The target is the Co2+/Mg2+ efflux protein ApaG from Bacteroidota.

Target sequence: MQALTTHGIRIGVESDFRPGQSFPHRSQYLHVYTIHIKNYNEYPVQLISRHWDITEGDGSKKVVDGPGVVGEQPLIEPEGFHSYSSFCVLAFPLGRMSGYYTMIRLDTGEAFNVDIPAFNLVVPDLLN

Starting nanobody, numbered sequentially along the chain: QVQLVESGGGLVQAGDSLRVSCAGSGFFQFSLLKGWFRQAPGKEREFVASIDFDDKTEYADSVRGRFTISRDNAESMMYLQMNSLKPEDTAVYYCAASGAYTGPVRRPSSYEYWGQGTQVTVSS

The two are predicted to dock like this:
């Protein structure tokens, strides 16, 4: 699991290639990733939006911006946790994701960005 | 964009079987959570069944043992096989899906995309 802590918020990431939901003959490689969020601050925060930079194996790039995660803008109490899974479909057997969440601290209303650790999306059979 | 269209509803007798289908477009075949909900007149929408990306299924107690959820990702389809139907199963059945997944699969708020519903009527 890759992890980073920004402004007292720890983001952990793990990912998995899903051969049963992938269609290589259509250039569709499904990866499931799980995000773990821990708030180490003494104040509650709310996740407002996400930003993803996605790089395919040919070097091409995509950006995903959206409100919240899983249709929610979760409030995370001091020492609280939030976790969710989502997917990324790549056209190539190798890719990379990185990005950040925009959060607000609820005691002041101030916004800040929390880094998501970069991670590779790899089809395991192609590494050996 | 994901669009969901249910089909296969109708009028049946108590004890009969019926299969409802959900056809999905866009990224539906990659959705991590898929499910069925139903709503009878004057009642709140209630959970029926779900299936996740690991093929873990859950069922409402009222349907367990009678209903089976399944999916065909290659055809972008989800199904609900309903056996031993009872008049209390009469409802509009909705398929639902989410590209992401937080785990509380019985809550409607866990689902991002919804179909328009198909009517199932079970006469005694």

All structures and outcomes here are computed predictions, and none has been confirmed by experiment.

## Mutant 1: Leu32 and Tyr101

With isoleucine in place of Leu32 in CDR1 and lysine in place of Tyr101 in CDR3, the nanobody scores below the starting design, which remains the running best. Leu32 rests against the target's Val32, Ser85, Ser86 and Phe87, while Tyr101 pairs backbone to backbone with Ser85. The mutant cannot be placed reliably on the target, and neither mutation can be singled out.

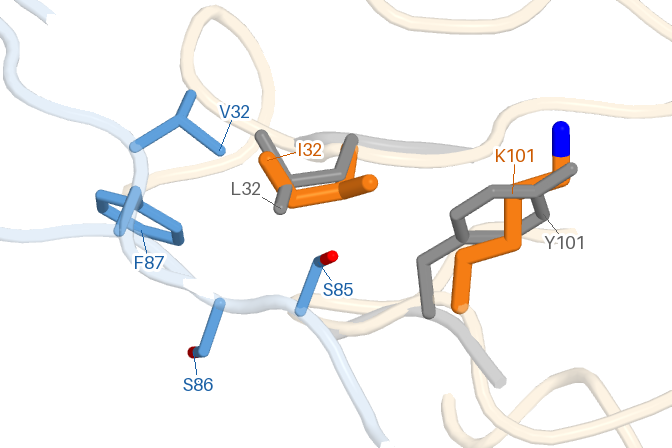
Isoleucine in place of Leu32 and lysine in place of Tyr101, with old side chains gray, new ones orange, and target Val32, Ser85, Ser86 and Phe87 blue. Each close-up shows one of several predicted models, with close polar atoms joined by dashes; some don't hold up in repeat predictions, and the text doesn't count them.

## Mutant 2: Asp54

Asparagine in place of Asp54 in CDR2 is expected to help and is carried forward. A salt bridge with the target's Arg18 becomes a hydrogen bond, and the binder's Gln29 loses its backbone hydrogen bond to target Gln21. A neutral partner apparently suits Arg18, though these contacts do not explain the gain.

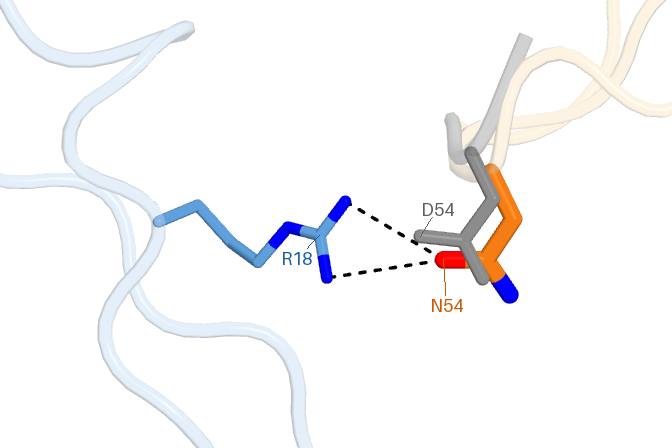
Asparagine in place of Asp54, beside target Arg18.

## Mutant 3: Phe30

Threonine in place of Phe30 in CDR1 scores far below the running best. The phenylalanine nestles among the target's Phe23, Gln28, Leu30, Phe87 and Val89, and without it the binding mode becomes uncertain. A small polar side chain probably cannot cover this mostly hydrophobic patch.

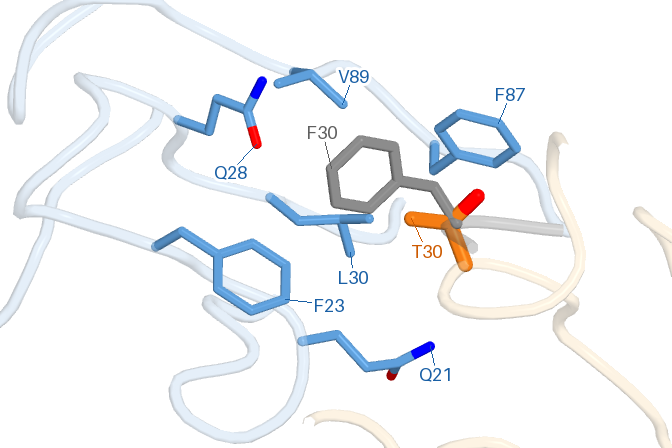
Threonine in place of Phe30, with target Phe23, Gln28, Leu30, Phe87 and Val89.

## Mutant 4: Gly99

Aspartate in place of Gly99 in CDR3 scores far above the running best and is kept. Glycine only grazes the target's Ser86 and Phe87, whereas aspartate lies against Phe87. The added contact may contribute, as may a less flexible loop once glycine is gone.

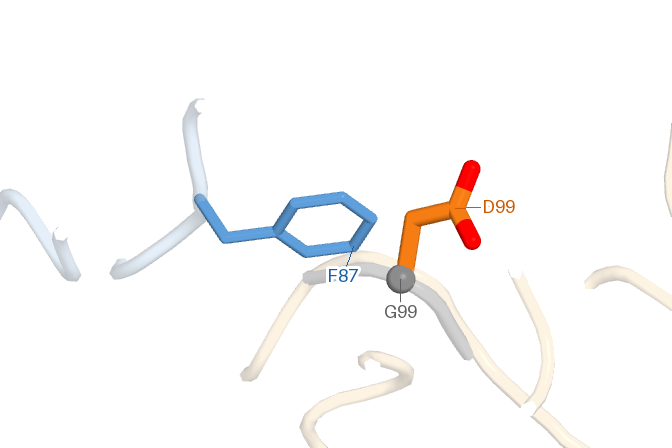
Aspartate in place of Gly99, beside target Phe87.

## Mutant 5: Asp99

Leucine in place of Asp99 is expected to hurt greatly. It still meets the target's Phe87, while the binder's Gln29 regains its backbone hydrogen bond to target Gln21 and the binder's Phe53 reaches target Ser85. The contacts do not account for the drop, but it suggests that aspartate offers more than simply touching Phe87 or replacing glycine.

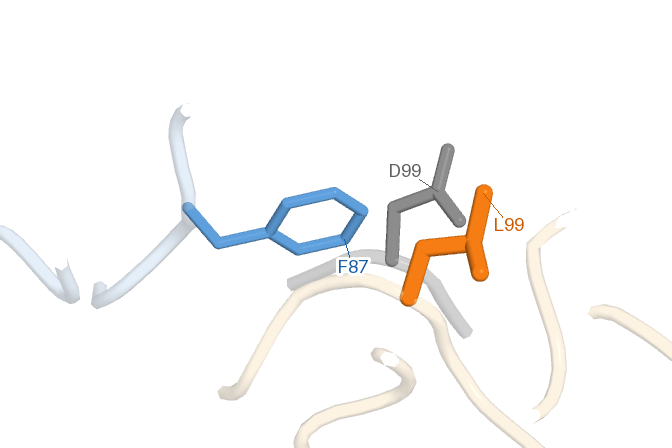
Leucine in place of Asp99, beside target Phe87.

## Mutant 6: Phe53

With threonine in place of Phe53 in CDR2, the design falls far below the running best. Phe53 leans on the target's Arg18 and Val32 and makes backbone hydrogen bonds to Arg18 and Gln21. No dependable complex is predicted for the mutant, perhaps because threonine lacks the broad face that a ring presents to arginine and valine.

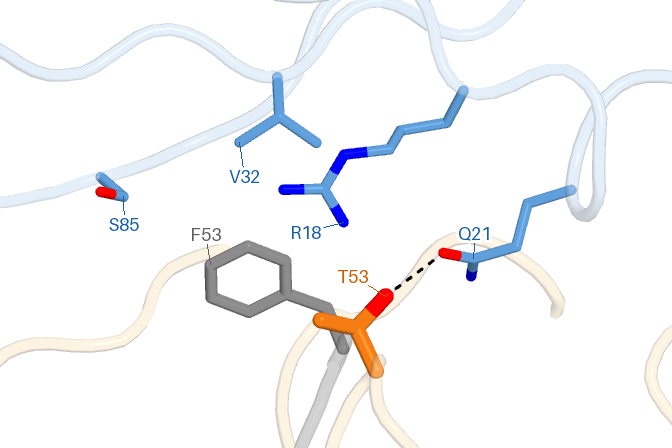
Threonine in place of Phe53, with target Arg18, Gln21, Val32 and Ser85.

## Mutant 7: Leu32

Glutamine in place of the binder's Leu32 is expected to hurt badly. Leucine's fit against target Val32 and the strand from Ser85 to Phe87 gives way to an uncertain placement. Glutamine is similar in size, so the likely problem is burying a polar amide beside nonpolar side chains.

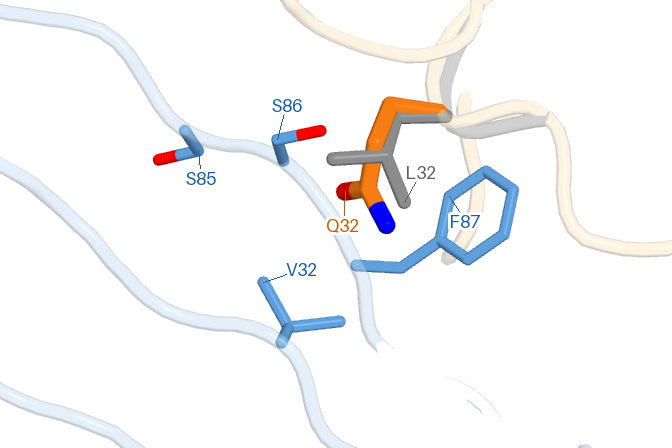
Glutamine in place of Leu32, overlaid on the earlier design's pose, with target Val32, Ser85, Ser86 and Phe87.

## Mutant 8: Ala100 and Ser109

Phenylalanine in place of Ala100 and threonine in place of Ser109, both in CDR3, together score above the running best, and both are carried forward. Alanine touches the target's Val70 and Ser86, and the ring extends that reach to Arg50, Val69 and Tyr84. Binder residue 109 stays peripheral, brushing target Glu72 and now Val70.

The binder's Asp99 also gains a backbone hydrogen bond to target Ser86, while its Thr102 loses contact with target Val70. The ring's wider coverage is a plausible source of the gain, but neither mutation is tested alone.

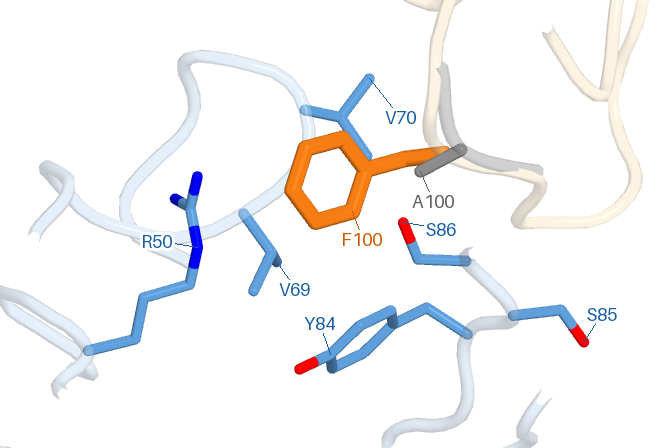
Phenylalanine in place of Ala100, with target Arg50, Val69, Val70, Tyr84 and Ser86.

## Mutant 9: Leu32

Valine in place of the binder's Leu32 scores far below the new running best. The prediction no longer settles on a binding mode. Valine is hydrophobic but shorter and branched nearer the backbone, so it may fail to span the space between target Val32 and Phe87.

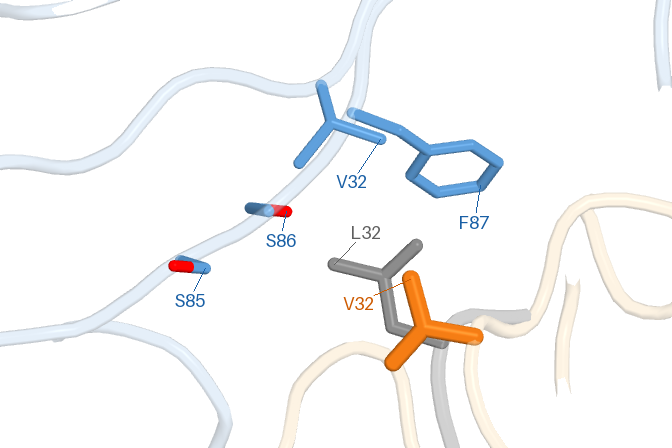
Valine in place of Leu32, with target Val32, Ser85, Ser86 and Phe87.

## Mutant 10: Gln29 and Asp99

Methionine in place of Gln29 in CDR1, combined with valine in place of Asp99, is expected to hurt considerably. Residue 29 trades a hydrogen bond to target Gln28 for contact with target Phe23. Valine preserves aspartate's contacts with target Ser86 and Phe87, but the binder's Phe53 loses its backbone hydrogen bond to target Gln21, and its Phe100 leaves target Arg50. Either mutation could be responsible.

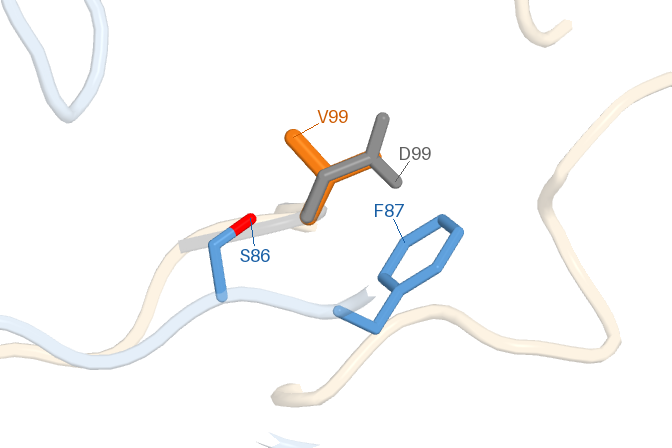
Valine in place of Asp99, with target Ser86 and Phe87.

## Mutant 11: Phe53

Glutamine in place of Phe53 scores below the running best. The backbone hydrogen bond to target Gln21 survives, but the contacts with Arg18 and Val32 disappear, and the binder's Thr102 parts from target Tyr84. As with threonine, the missing ring is the likely cost.

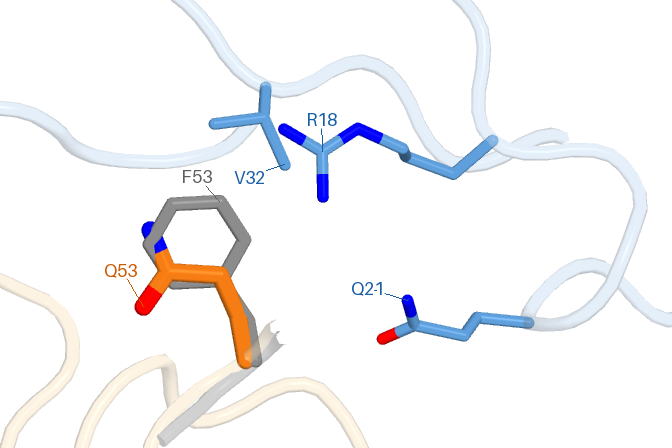
Glutamine in place of Phe53, with target Arg18, Gln21 and Val32.

## Mutant 12: Asp99

Phenylalanine in place of Asp99 drops the design far below the running best. Both residues make the backbone hydrogen bond to target Ser86 and sit against Phe87, so the contacts offer no explanation. Taken with leucine, the result suggests a preference for a small polar or charged side chain.

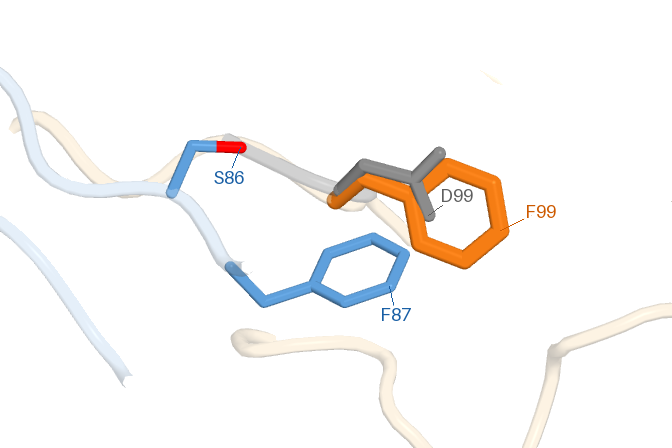
Phenylalanine in place of Asp99, with target Ser86 and Phe87.

## Mutant 13: Ser110

Threonine in place of Ser110 in CDR3 is expected to hurt. Either residue only skims the target's Val70, but the binder's Glu112 loses its own contact with that valine. The extra methyl group may nudge the loop out of position.

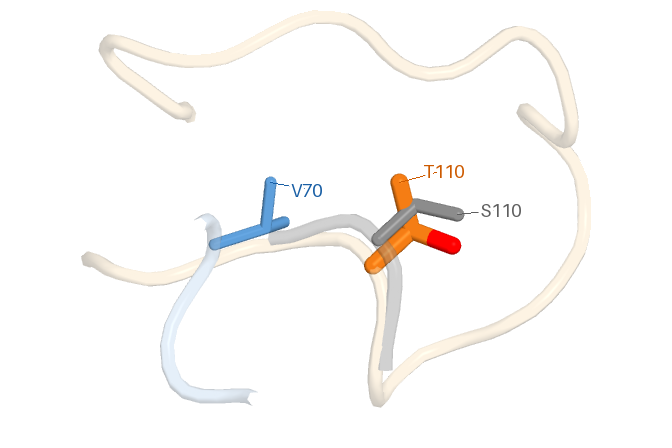
Threonine in place of Ser110, beside target Val70.

## Mutant 14: Tyr101

With leucine in place of Tyr101, the mutant scores below the running best. The main-chain hydrogen bond with target Ser85 is unchanged, leaving the loss unexplained by contacts. Tyrosine may help support the shape of CDR3.

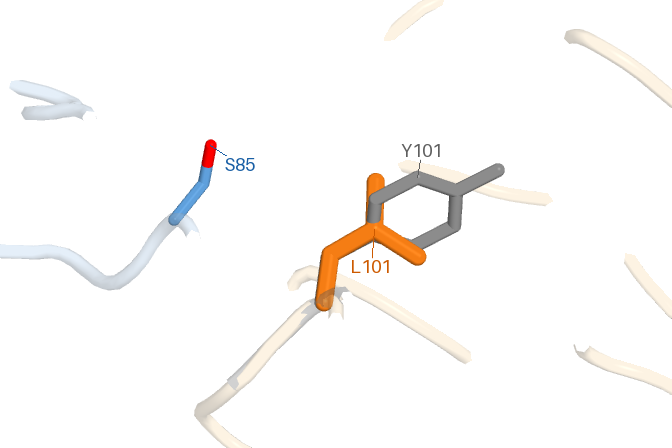
Leucine in place of Tyr101, beside target Ser85.

## Mutant 15: Leu32

Phenylalanine in place of the binder's Leu32 is expected to hurt severely. The mutant has no trustworthy placement, and the ring may be too bulky for leucine's spot between target Val32 and Phe87. Since smaller and more polar replacements also lose, both shape and hydrophobicity seem to matter.

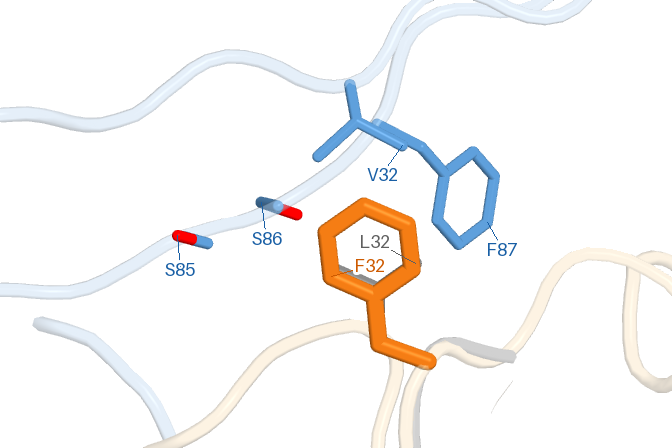
Phenylalanine in place of Leu32, overlaid on the earlier design's pose, with target Val32, Ser85, Ser86 and Phe87.

## Mutant 16: Asn54 and Phe100

Glycine in place of Asn54, together with glutamine in place of Phe100, scores far below the running best. Glycine gives up the hydrogen bond to target Arg18. Glutamine still meets target Val70, Tyr84 and Ser86 and adds a hydrogen bond to Val70's backbone, but no longer reaches Arg50 or Val69. The binder's Thr102 regains contact with target Val70. Losses at either mutated site could outweigh these gains.

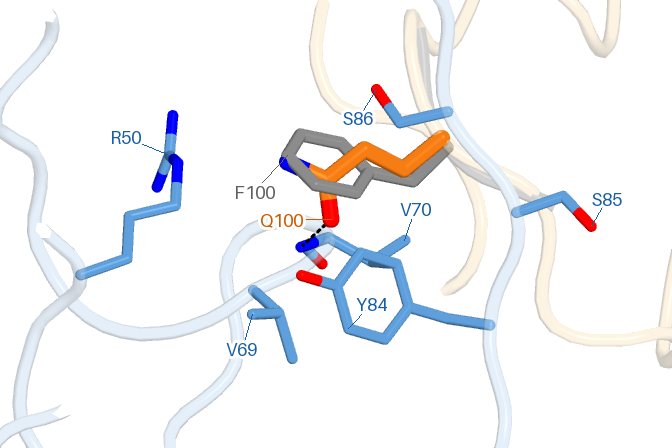
Glutamine in place of Phe100, with target Arg50, Val69, Val70, Tyr84 and Ser86.

## Mutant 17: Ser31

Glycine in place of Ser31 in CDR1 is expected to hurt a great deal. Serine has only marginal contact with target Phe87, yet the predicted complex becomes unreliable without it. Glycine may loosen the backbone that positions the binder's Phe30 and Leu32.

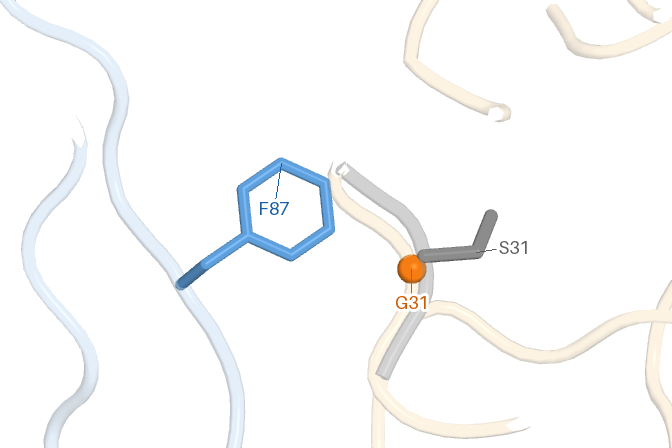
Glycine in place of Ser31, overlaid on the earlier design's pose, with target Phe87.

## Mutant 18: Phe30

Isoleucine in place of Phe30 scores far below the running best. The ring's contacts around target Phe23, Leu30 and Phe87 are replaced by no clear binding mode. Together with threonine, this suggests that the patch needs a large, flat side chain and that hydrophobicity alone is insufficient.

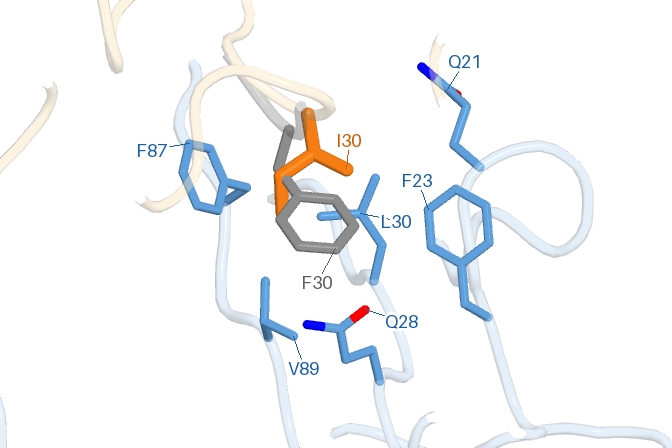
Isoleucine in place of Phe30, overlaid on the earlier design's pose, with target Phe23, Gln28, Leu30, Phe87 and Val89.

## The best design and what the predictions favor

Mutant 8 is the overall best, scoring far above the start with a confidently predicted interface. It carries asparagine in place of Asp54, aspartate in place of Gly99, phenylalanine in place of Ala100 and threonine in place of Ser109.

Final sequence: QVQLVESGGGLVQAGDSLRVSCAGSGFFQFSLLKGWFRQAPGKEREFVASIDFNDKTEYADSVRGRFTISRDNAESMMYLQMNSLKPEDTAVYYCAASDFYTGPVRRPTSYEYWGQGTQVTVSS

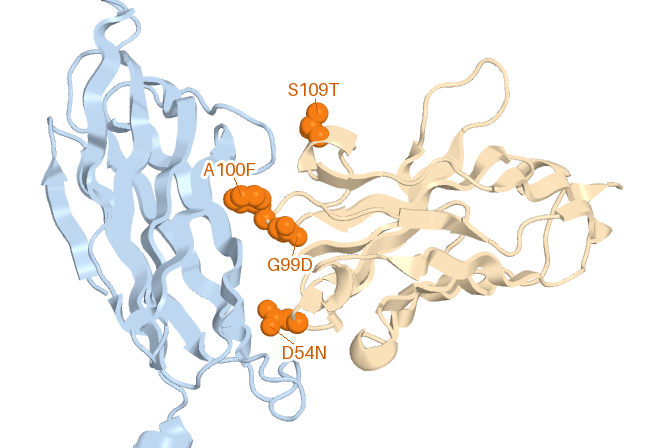
The final complex, with the target pale blue, the binder pale orange and side chains that differ from the start as orange spheres.

The predictions favor a binder that covers the surface around the target's Phe87 with closely fitting hydrophobic side chains from CDR1: phenylalanine at 30 and leucine at 32, with serine between them. In CDR2, they favor a ring at 53 against target Arg18 and Val32, and neutral asparagine over aspartate at 54.

In CDR3, aspartate at 99 brings the largest predicted gain, although its contacts do not reveal why. Tyrosine is preferred at 101, where the backbone pairs with target Ser85. Phenylalanine at 100 spreads over target Arg50, Val69, Val70 and Tyr84, though its support comes only from double mutants.

The changes to avoid in the binder, according to these predictions, are removing the rings at 30 or 53, altering size or polarity at 32, putting a hydrophobic residue at 99, and introducing glycine at 31 or threonine at 110, even though those last two positions hardly meet the target.